Designing a minibinder for an Aeromonas Gfo/Idh/MocA family protein

We begin with a tryptophan. Its broad indole ring sits on a strand of our target, a Gfo/Idh/MocA family protein from Aeromonas, and our 70-residue minibinder lies across it.

Here is the target, which may be one domain of the full protein: MQQRSSDQPLRWGIAGAGAIARRFCQDVNGHASDSRVVAIAARDQARAQDFADEQGLPHAHGSYQALAESPEVEAVYVAVIHPEHAALIELMLLAGKHVLVEKPAVTRVVDWDRLV

And here is the starting binder: DEESTVYEFILSDVKGNRYEYVAKEKDGKFTVYKVDSDGELVLVKENLSYEELLSETTKIFKAMDEANQQ

A model of the two together, with the target as the first chain:
């Protein structure tokens, strides 16, 4: 008998097919029982597909818009470089996805909240 | 002052209201806070390993999904 939706693993999509995305995928799919990564998106379909094939993911999208529209994805890990964060977060939230984003590390020479 | 924000969790309900959480790191451990409407941090859970942080994030997201099903 299939359990209620709250007992199923949370389904993650990743935006950005780089080293941070690979680490997140390995951490979740290798260690977490309450969530799994099911989708990857990059700006290029071939890059997304290569990542999906490497990591064993069932869904690959050649655009962040396609990820936002996917019914298979409940939450998005934003794994792109800084300049795209705000627009990507907004896109995913408007599509009803929950968002996790990594913030830059603060250094003693330059404090993040001191930048213009 | 020595703690740093390393993750931000952002959720929306079906009405479009947004909710924000932050995770702060110090000495290899994570603390999750909810950001209230005044911008103040409300403790959710502390002394988390990275794997426990992922589980707490998942729990928060699933709770929102259940509330949205009403």
């Amino acid at each position: 008998m299939q359990q209620r939706s709250s007992d199923q693993p949370l389904r993650w999509g990743i935006a950005g097919a780089g080293a941070i995305a690979r680490r997140f995928c390995q951490d979740v799919n290798g260690h977490a029982s309450d969530s799994r990564v099911v989708a990857i998106a990059a700006r290029d379909q071939a890059r997304a597909q290569d990542f999906a094939d490497e990591q064993g993911l069932p869904h690959a999208h050649g655009s962040y818009q396609a990820l936002a529209e996917s019914p298979e994805v409940e939450a998005v890990y934003v794994a792109v470089i800084h300049p795209e964060h705000a627009a990507l977060i907004e896109l995913m939230l408007l599509a009803g996805k929950h968002v996790l984003v990594e913030k830059p590390a603060v250094t003693r020479v330059v404090d993040w909240d001191r930048l213009v | 002052d020595e703690e740093s924000t390393v993750y931000e969790f952002i959720l929306s309900d079906v009405k479009g209201n947004r909710y924000e959480y932050v995770a702060k790191e110090k000495d290899g451990k994570f603390t999750v806070y909810k950001v209230d409407s005044d911008g103040e941090l409300v403790l959710v859970k502390e002394n988390l390993s990275y794997e426990e942080l992922l589980s707490e994030t998942t729990k928060i997201f699933k709770a929102m999904d259940e509330a949205n099903q009403q």

All the structures and changes in binding we discuss come from computation, and none has been measured.

That tryptophan is the target's Trp12. The binder's helix covers it and the nearby Leu10, while the binder's first strand pairs with the target's backbone at Val99, Val101 and Lys103. Each round makes substitutions in the best design so far, which we call the parent.

Round 1. When Ile10 to Val, Leu11 to Gly and Leu54 to Ala are introduced into the parent, predicted binding declines sharply. In the parent, Ile10 rests against the target's Ile89 and Leu93, Leu11 meets its His98, and Leu54 grazes its Phe24, Asp27 and Val28. The variant cannot be placed reliably, so we have no new contacts to read. All three substitutions remove hydrophobic bulk, and glycine may also loosen the strand, but we cannot divide the blame.

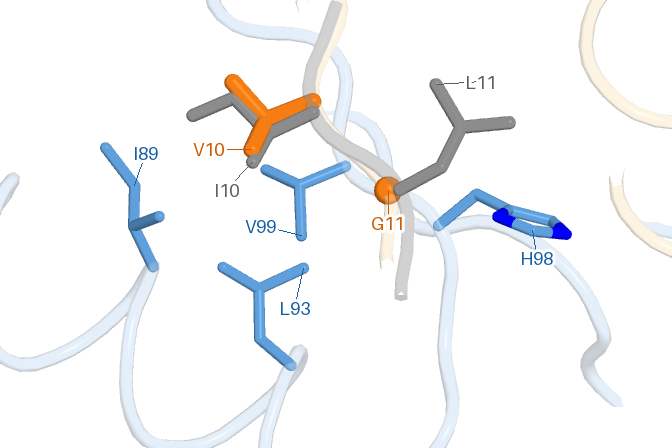
Ile10 to Val and Leu11 to Gly near the target's Ile89, Leu93, His98 and Val99, with old side chains in gray, new ones in orange and target residues in blue. Each close-up shows one of several predicted models, with close polar atoms joined by dashes; a bond that most other predictions lack is treated as absent in the text.

Round 2. Our calculations indicate that Ser4 to Arg is neutral toward complex formation. The serine, early in the binder's first strand, has no lasting contact, whereas arginine reaches the target's Asp111 and forms a salt bridge. An exposed charge pair may gain little over staying in water. We keep the parent.

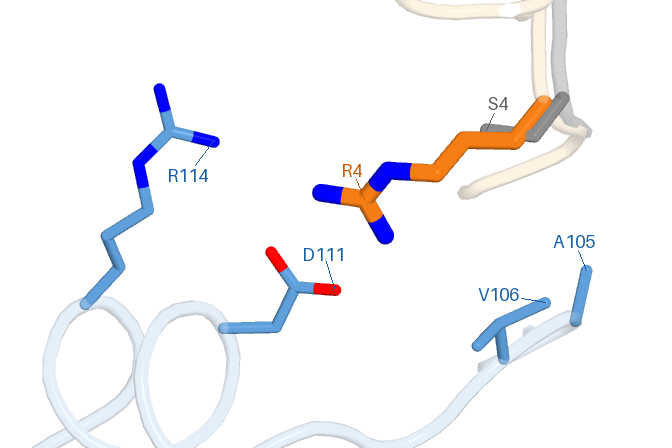
Ser4 to Arg, with the target's Ala105, Val106, Asp111 and Arg114.

Round 3. When Leu54 to Asn is applied, the binder's grip should weaken greatly. Asparagine loses even the light touch that leucine has on the target's Phe24, Asp27 and Val28, and the binder's Glu51 comes away from the target's His31. That is a high price for so little direct contact, suggesting that a nonpolar residue here helps seat the helix or support the binder's fold.

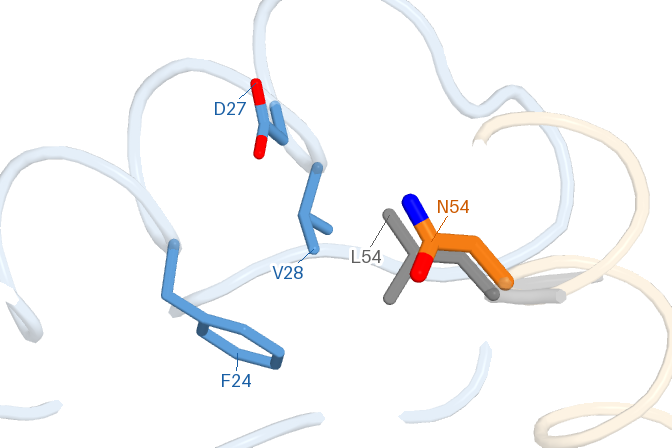
Leu54 to Asn, facing the target's Phe24, Asp27 and Val28.

Round 4. For Ser55 to Asp, the predicted consequence is no real difference. This helix position gives up its hydrogen bond to the target's Asp34 and now only brushes the target's Ser33. Meanwhile the binder's Lys62 forms a salt bridge with Asp34, and its Thr58 gains a hydrogen bond to the target's Ser35. These polar exchanges may simply cancel, and the parent stays.

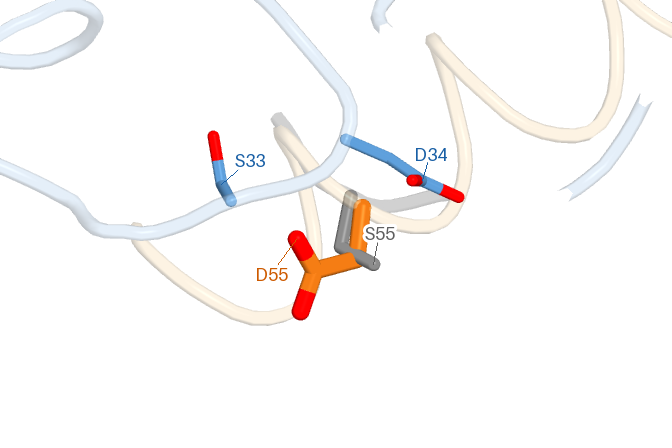
Ser55 to Asp, beside the target's Ser33 and Asp34.

Round 5. With Leu54 to Lys in place, the binder's hold is expected to loosen severely. Lysine finds a hydrogen bond to the backbone of the target's Asp27, but the binder's Glu51, Ser55 and Thr57 lose their respective contacts with the target's His31, Asp34 and Trp12. As with asparagine, a polar group here appears to unsettle the helix.

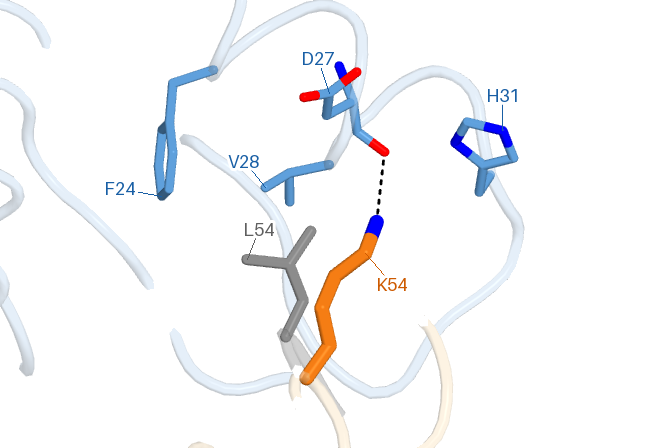
Leu54 to Lys, among the target's Phe24, Asp27, Val28 and His31.

Round 6. When Arg18 to Glu, Glu51 to Asp and Thr57 to Val enter the parent together, predicted binding holds steady. Arg18, on the binder's second strand, pairs with the target's Glu90 and lies along its Leu93; glutamate loses the salt bridge and hardly reaches the leucine. On the helix, the shorter Asp51 keeps only a trace of contact with the target's His31, while Val57 meets the target's Trp12 as threonine does. A level result can hide opposing effects, and we carry none of these forward.

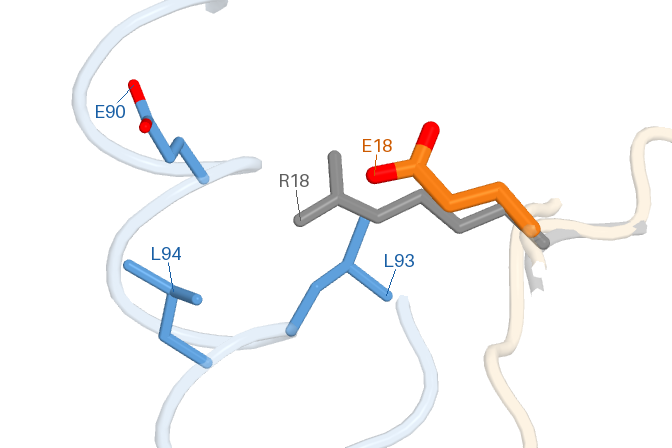
Arg18 to Glu, with the target's Glu90, Leu93 and Leu94.

Round 7. Our calculations indicate that Thr58 to His disfavors the complex. Both side chains fit against the target's Leu10 and Asp34. Histidine adds a hydrogen bond to the backbone of the target's Gln8, but the binder's Lys62 loses its own bond there and pairs with the target's Glu74. The larger ring seems to displace a well-placed neighbor.

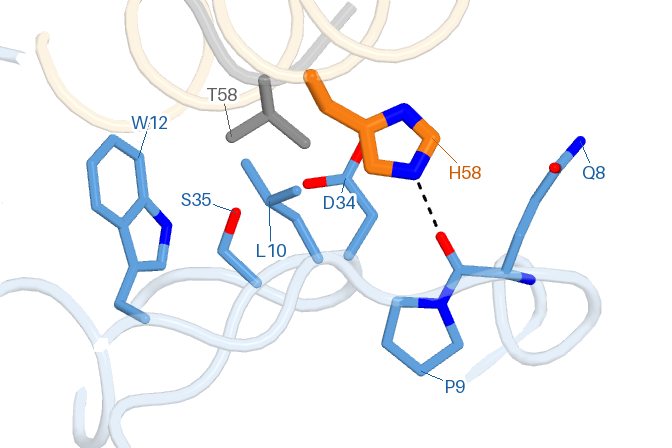
Thr58 to His, surrounded by the target's Gln8, Leu10, Trp12, Asp34 and Ser35.

Round 8. When Glu8 to Phe, Leu54 to Asn and Thr57 to Leu are applied, binding should weaken drastically. No dependable arrangement of the complex emerges. In the parent, Glu8 bonds to the backbone of the target's Val101 and forms a salt bridge with its Lys103, a charge pairing that phenylalanine cannot make. Asn54 is already very costly alone, however, so we learn little about Phe8, or about leucine beside the target's Trp12.

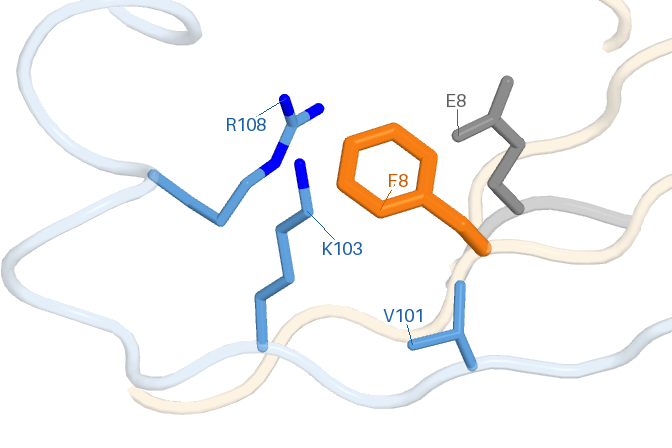
Glu8 to Phe, near the target's Val101, Lys103 and Arg108.

Round 9. Arg18 to Asn brings a predicted loss in complex formation. Arginine offers a positive tip to the target's Glu90 and a long hydrocarbon stem to its Leu93. Short, neutral asparagine forms no salt bridge and only skims the leucine, which plausibly explains the loss.

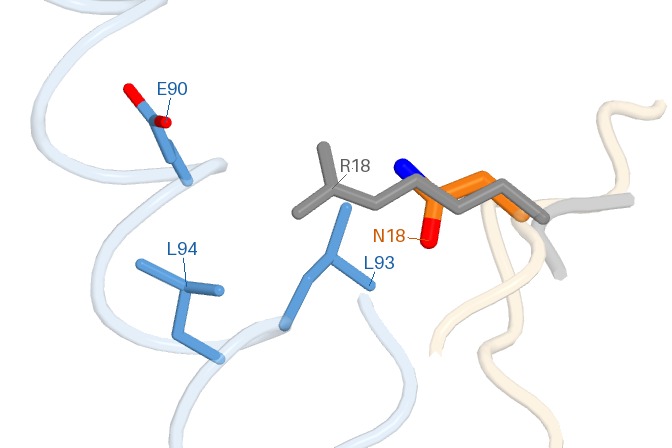
Arg18 to Asn, opposite the target's Glu90, Leu93 and Leu94.

Round 10. With Arg18 to Asp, the binder's hold is expected to loosen. The same two interactions fade, and a negative charge now sits near the target's Glu90. Since neutral asparagine also suffers, losing arginine may be explanation enough. Glutamate loses these contacts too in round 6, where its companion substitutions may mask a cost. Arg18 stays.

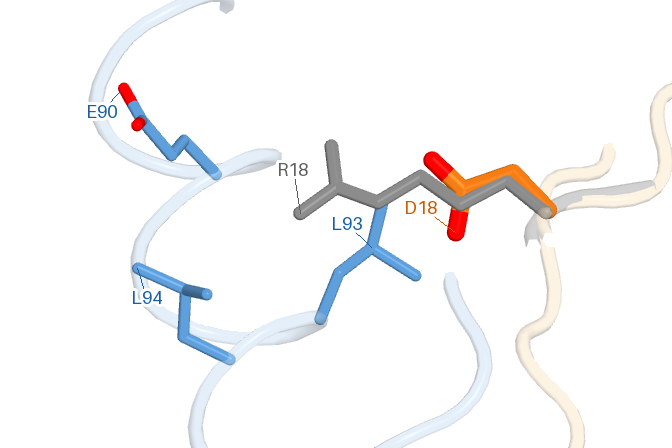
Arg18 to Asp, shown with the target's Glu90, Leu93 and Leu94.

Round 11. When Glu51 to Phe is introduced, predicted binding improves. Glutamate touches the target's His31, while phenylalanine lies against both His31 and Asp27. The ring presumably covers more of this target helix, and it removes a negative charge near the aspartate. The hydrogen bond from the binder's Thr58 to the target's Ser35 also appears, but we have seen that in neutral and poorer variants, so it explains little. This design becomes the parent.

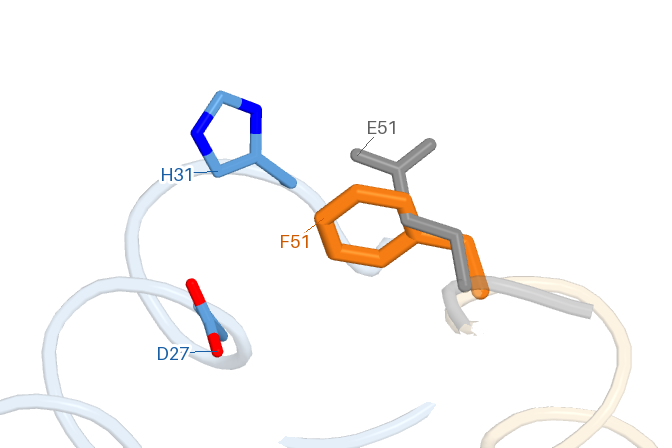
Glu51 to Phe, against the target's Asp27 and His31.

Round 12. Our calculations indicate that Leu11 to Ile, Lys62 to Asp and Asp65 to Lys together strongly disfavor the complex. Ile11 still meets the target's His98. Asp62 forms a salt bridge with the target's Arg4, but gives up lysine's contacts with the target's Leu10 and Gln8 backbone. Lys65 turns a like-charge encounter with the target's Glu74 into a salt bridge, yet loses the hydrogen bond to His98 and approaches the positive Arg4. The new charge pairs apparently fail to replace what is lost, though no single substitution can be blamed.

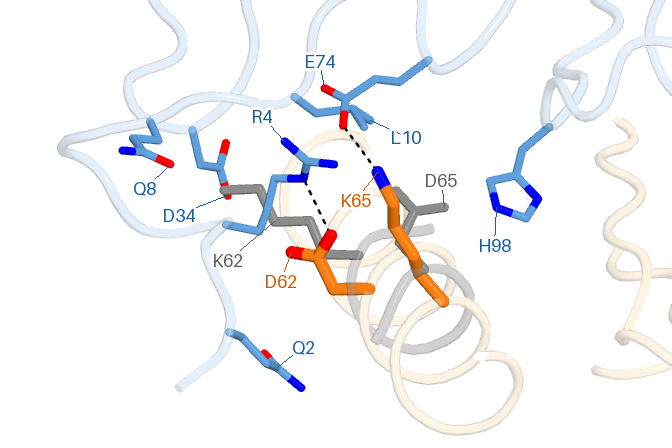
Lys62 to Asp and Asp65 to Lys, with the target's Arg4, Gln8, Leu10, Glu74 and His98.

Round 13. When Val6 to Ala is applied, binding should persist essentially unchanged. This strand residue holds the target's Lys103 through a hydrogen bond between backbones, which alanine makes equally well. The side chain seems to matter little, and we keep valine.

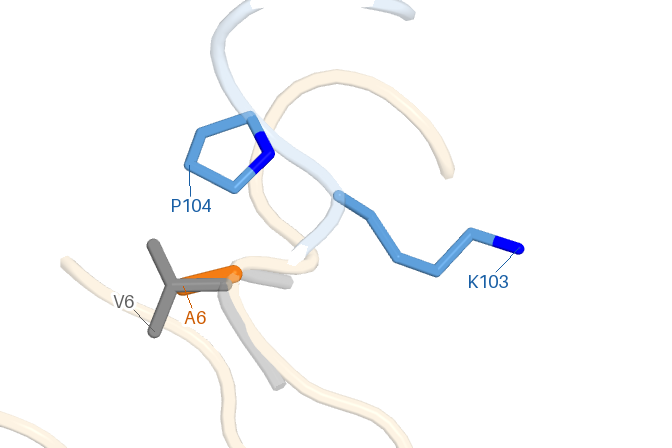
Val6 to Ala, alongside the target's Lys103 and Pro104.

Round 14. For Tyr7 to Phe, we compute no appreciable difference. Either ring lies against the target's Leu100 and Glu102, suggesting that the hydroxyl is dispensable. The parent retains tyrosine.

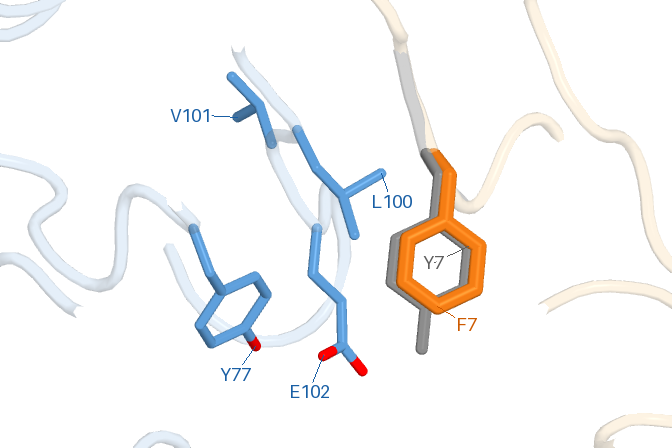
Tyr7 to Phe, with the target's Tyr77, Leu100, Val101 and Glu102.

Round 15. With Thr57 to Val, the binder's hold is expected to tighten. In the current parent, threonine only grazes the target's Trp12, whereas valine settles against it. The two are nearly the same shape, so trading a hydroxyl for a methyl probably suits the nonpolar ring. That benefit could also have offset losses in round 6, though the parent there is different. We carry Val57 forward.

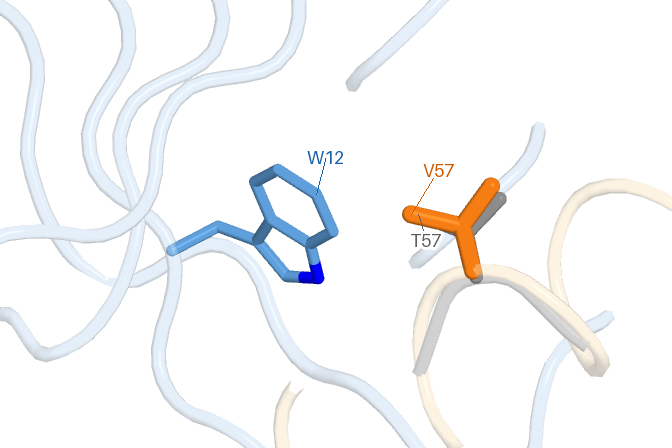
Thr57 to Val, next to the target's Trp12.

Round 16. When Phe9 to Leu, Ser12 to Pro and Gln69 to Ala are introduced, predicted binding improves. Leu9 preserves the contact with the target's Leu100, and Ala69 drops a faint touch on the target's Gln3 and Arg4. Where the binder's Ser12 hardly reaches the target's Leu93 and His98, proline nestles against both, along with Gly96 and Lys97. Its compact ring is a tempting explanation, but it is never tested alone. We keep all three.

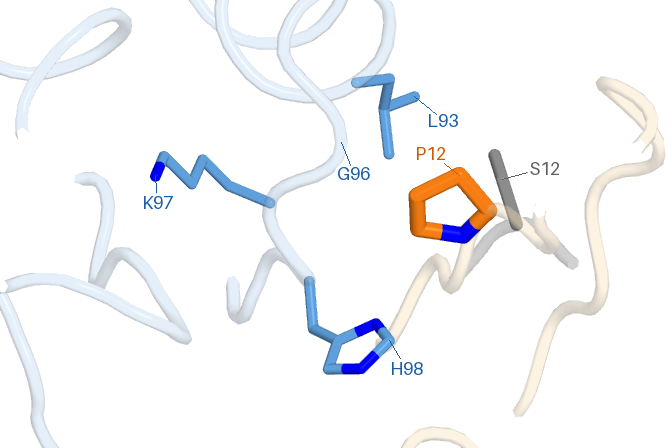
Ser12 to Pro, near the target's Leu93, Gly96, Lys97 and His98.

That gives our best design, which carries Leu9, Pro12, Phe51, Val57 and Ala69. It has a confidently modelled interface and is predicted to bind far better than the starting binder.

Its sequence is: DEESTVYELILPDVKGNRYEYVAKEKDGKFTVYKVDSDGELVLVKENLSYFELLSEVTKIFKAMDEANAQ

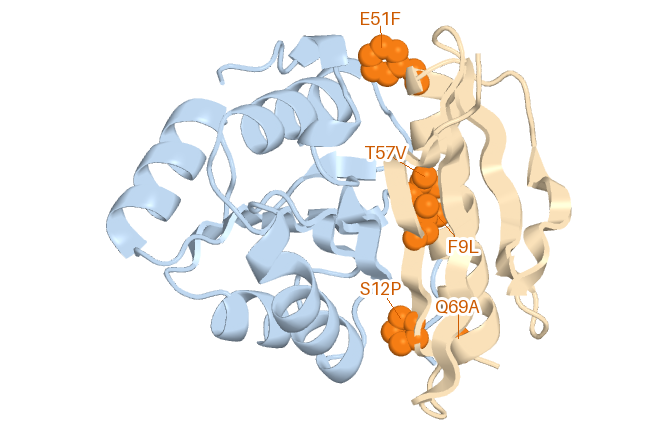
The whole final complex, with the target in pale blue, the binder in pale orange and the side chains that differ from the start as orange spheres.

So what does this target want? The predictions favor a binder strand that pairs with its backbone through positions 6, 8 and 10, with nonpolar side chains at 7 and 9 through 11 covering the target's Leu93, His98 and Leu100. Proline at 12 belongs to a favorable combination. At 18 they favor a long, positive side chain that reaches both Glu90 and Leu93 on the target.

Along the binder's helix, they favor an aromatic ring at 51 against the target's Asp27 and His31, leucine at 54, valine at 57 against its Trp12, and compact threonine at 58. Phe61, never varied, lies across the target's Leu10, Trp12 and His98, while Lys62 and Asp65 supply hydrogen bonds beside it.

The predictions argue against polar residues at binder position 54, short polar or acidic ones at 18, histidine at 58, and trimming several hydrophobic side chains at once. They also give little reason to chase new salt bridges at the rim, particularly at the expense of existing packing and hydrogen bonds.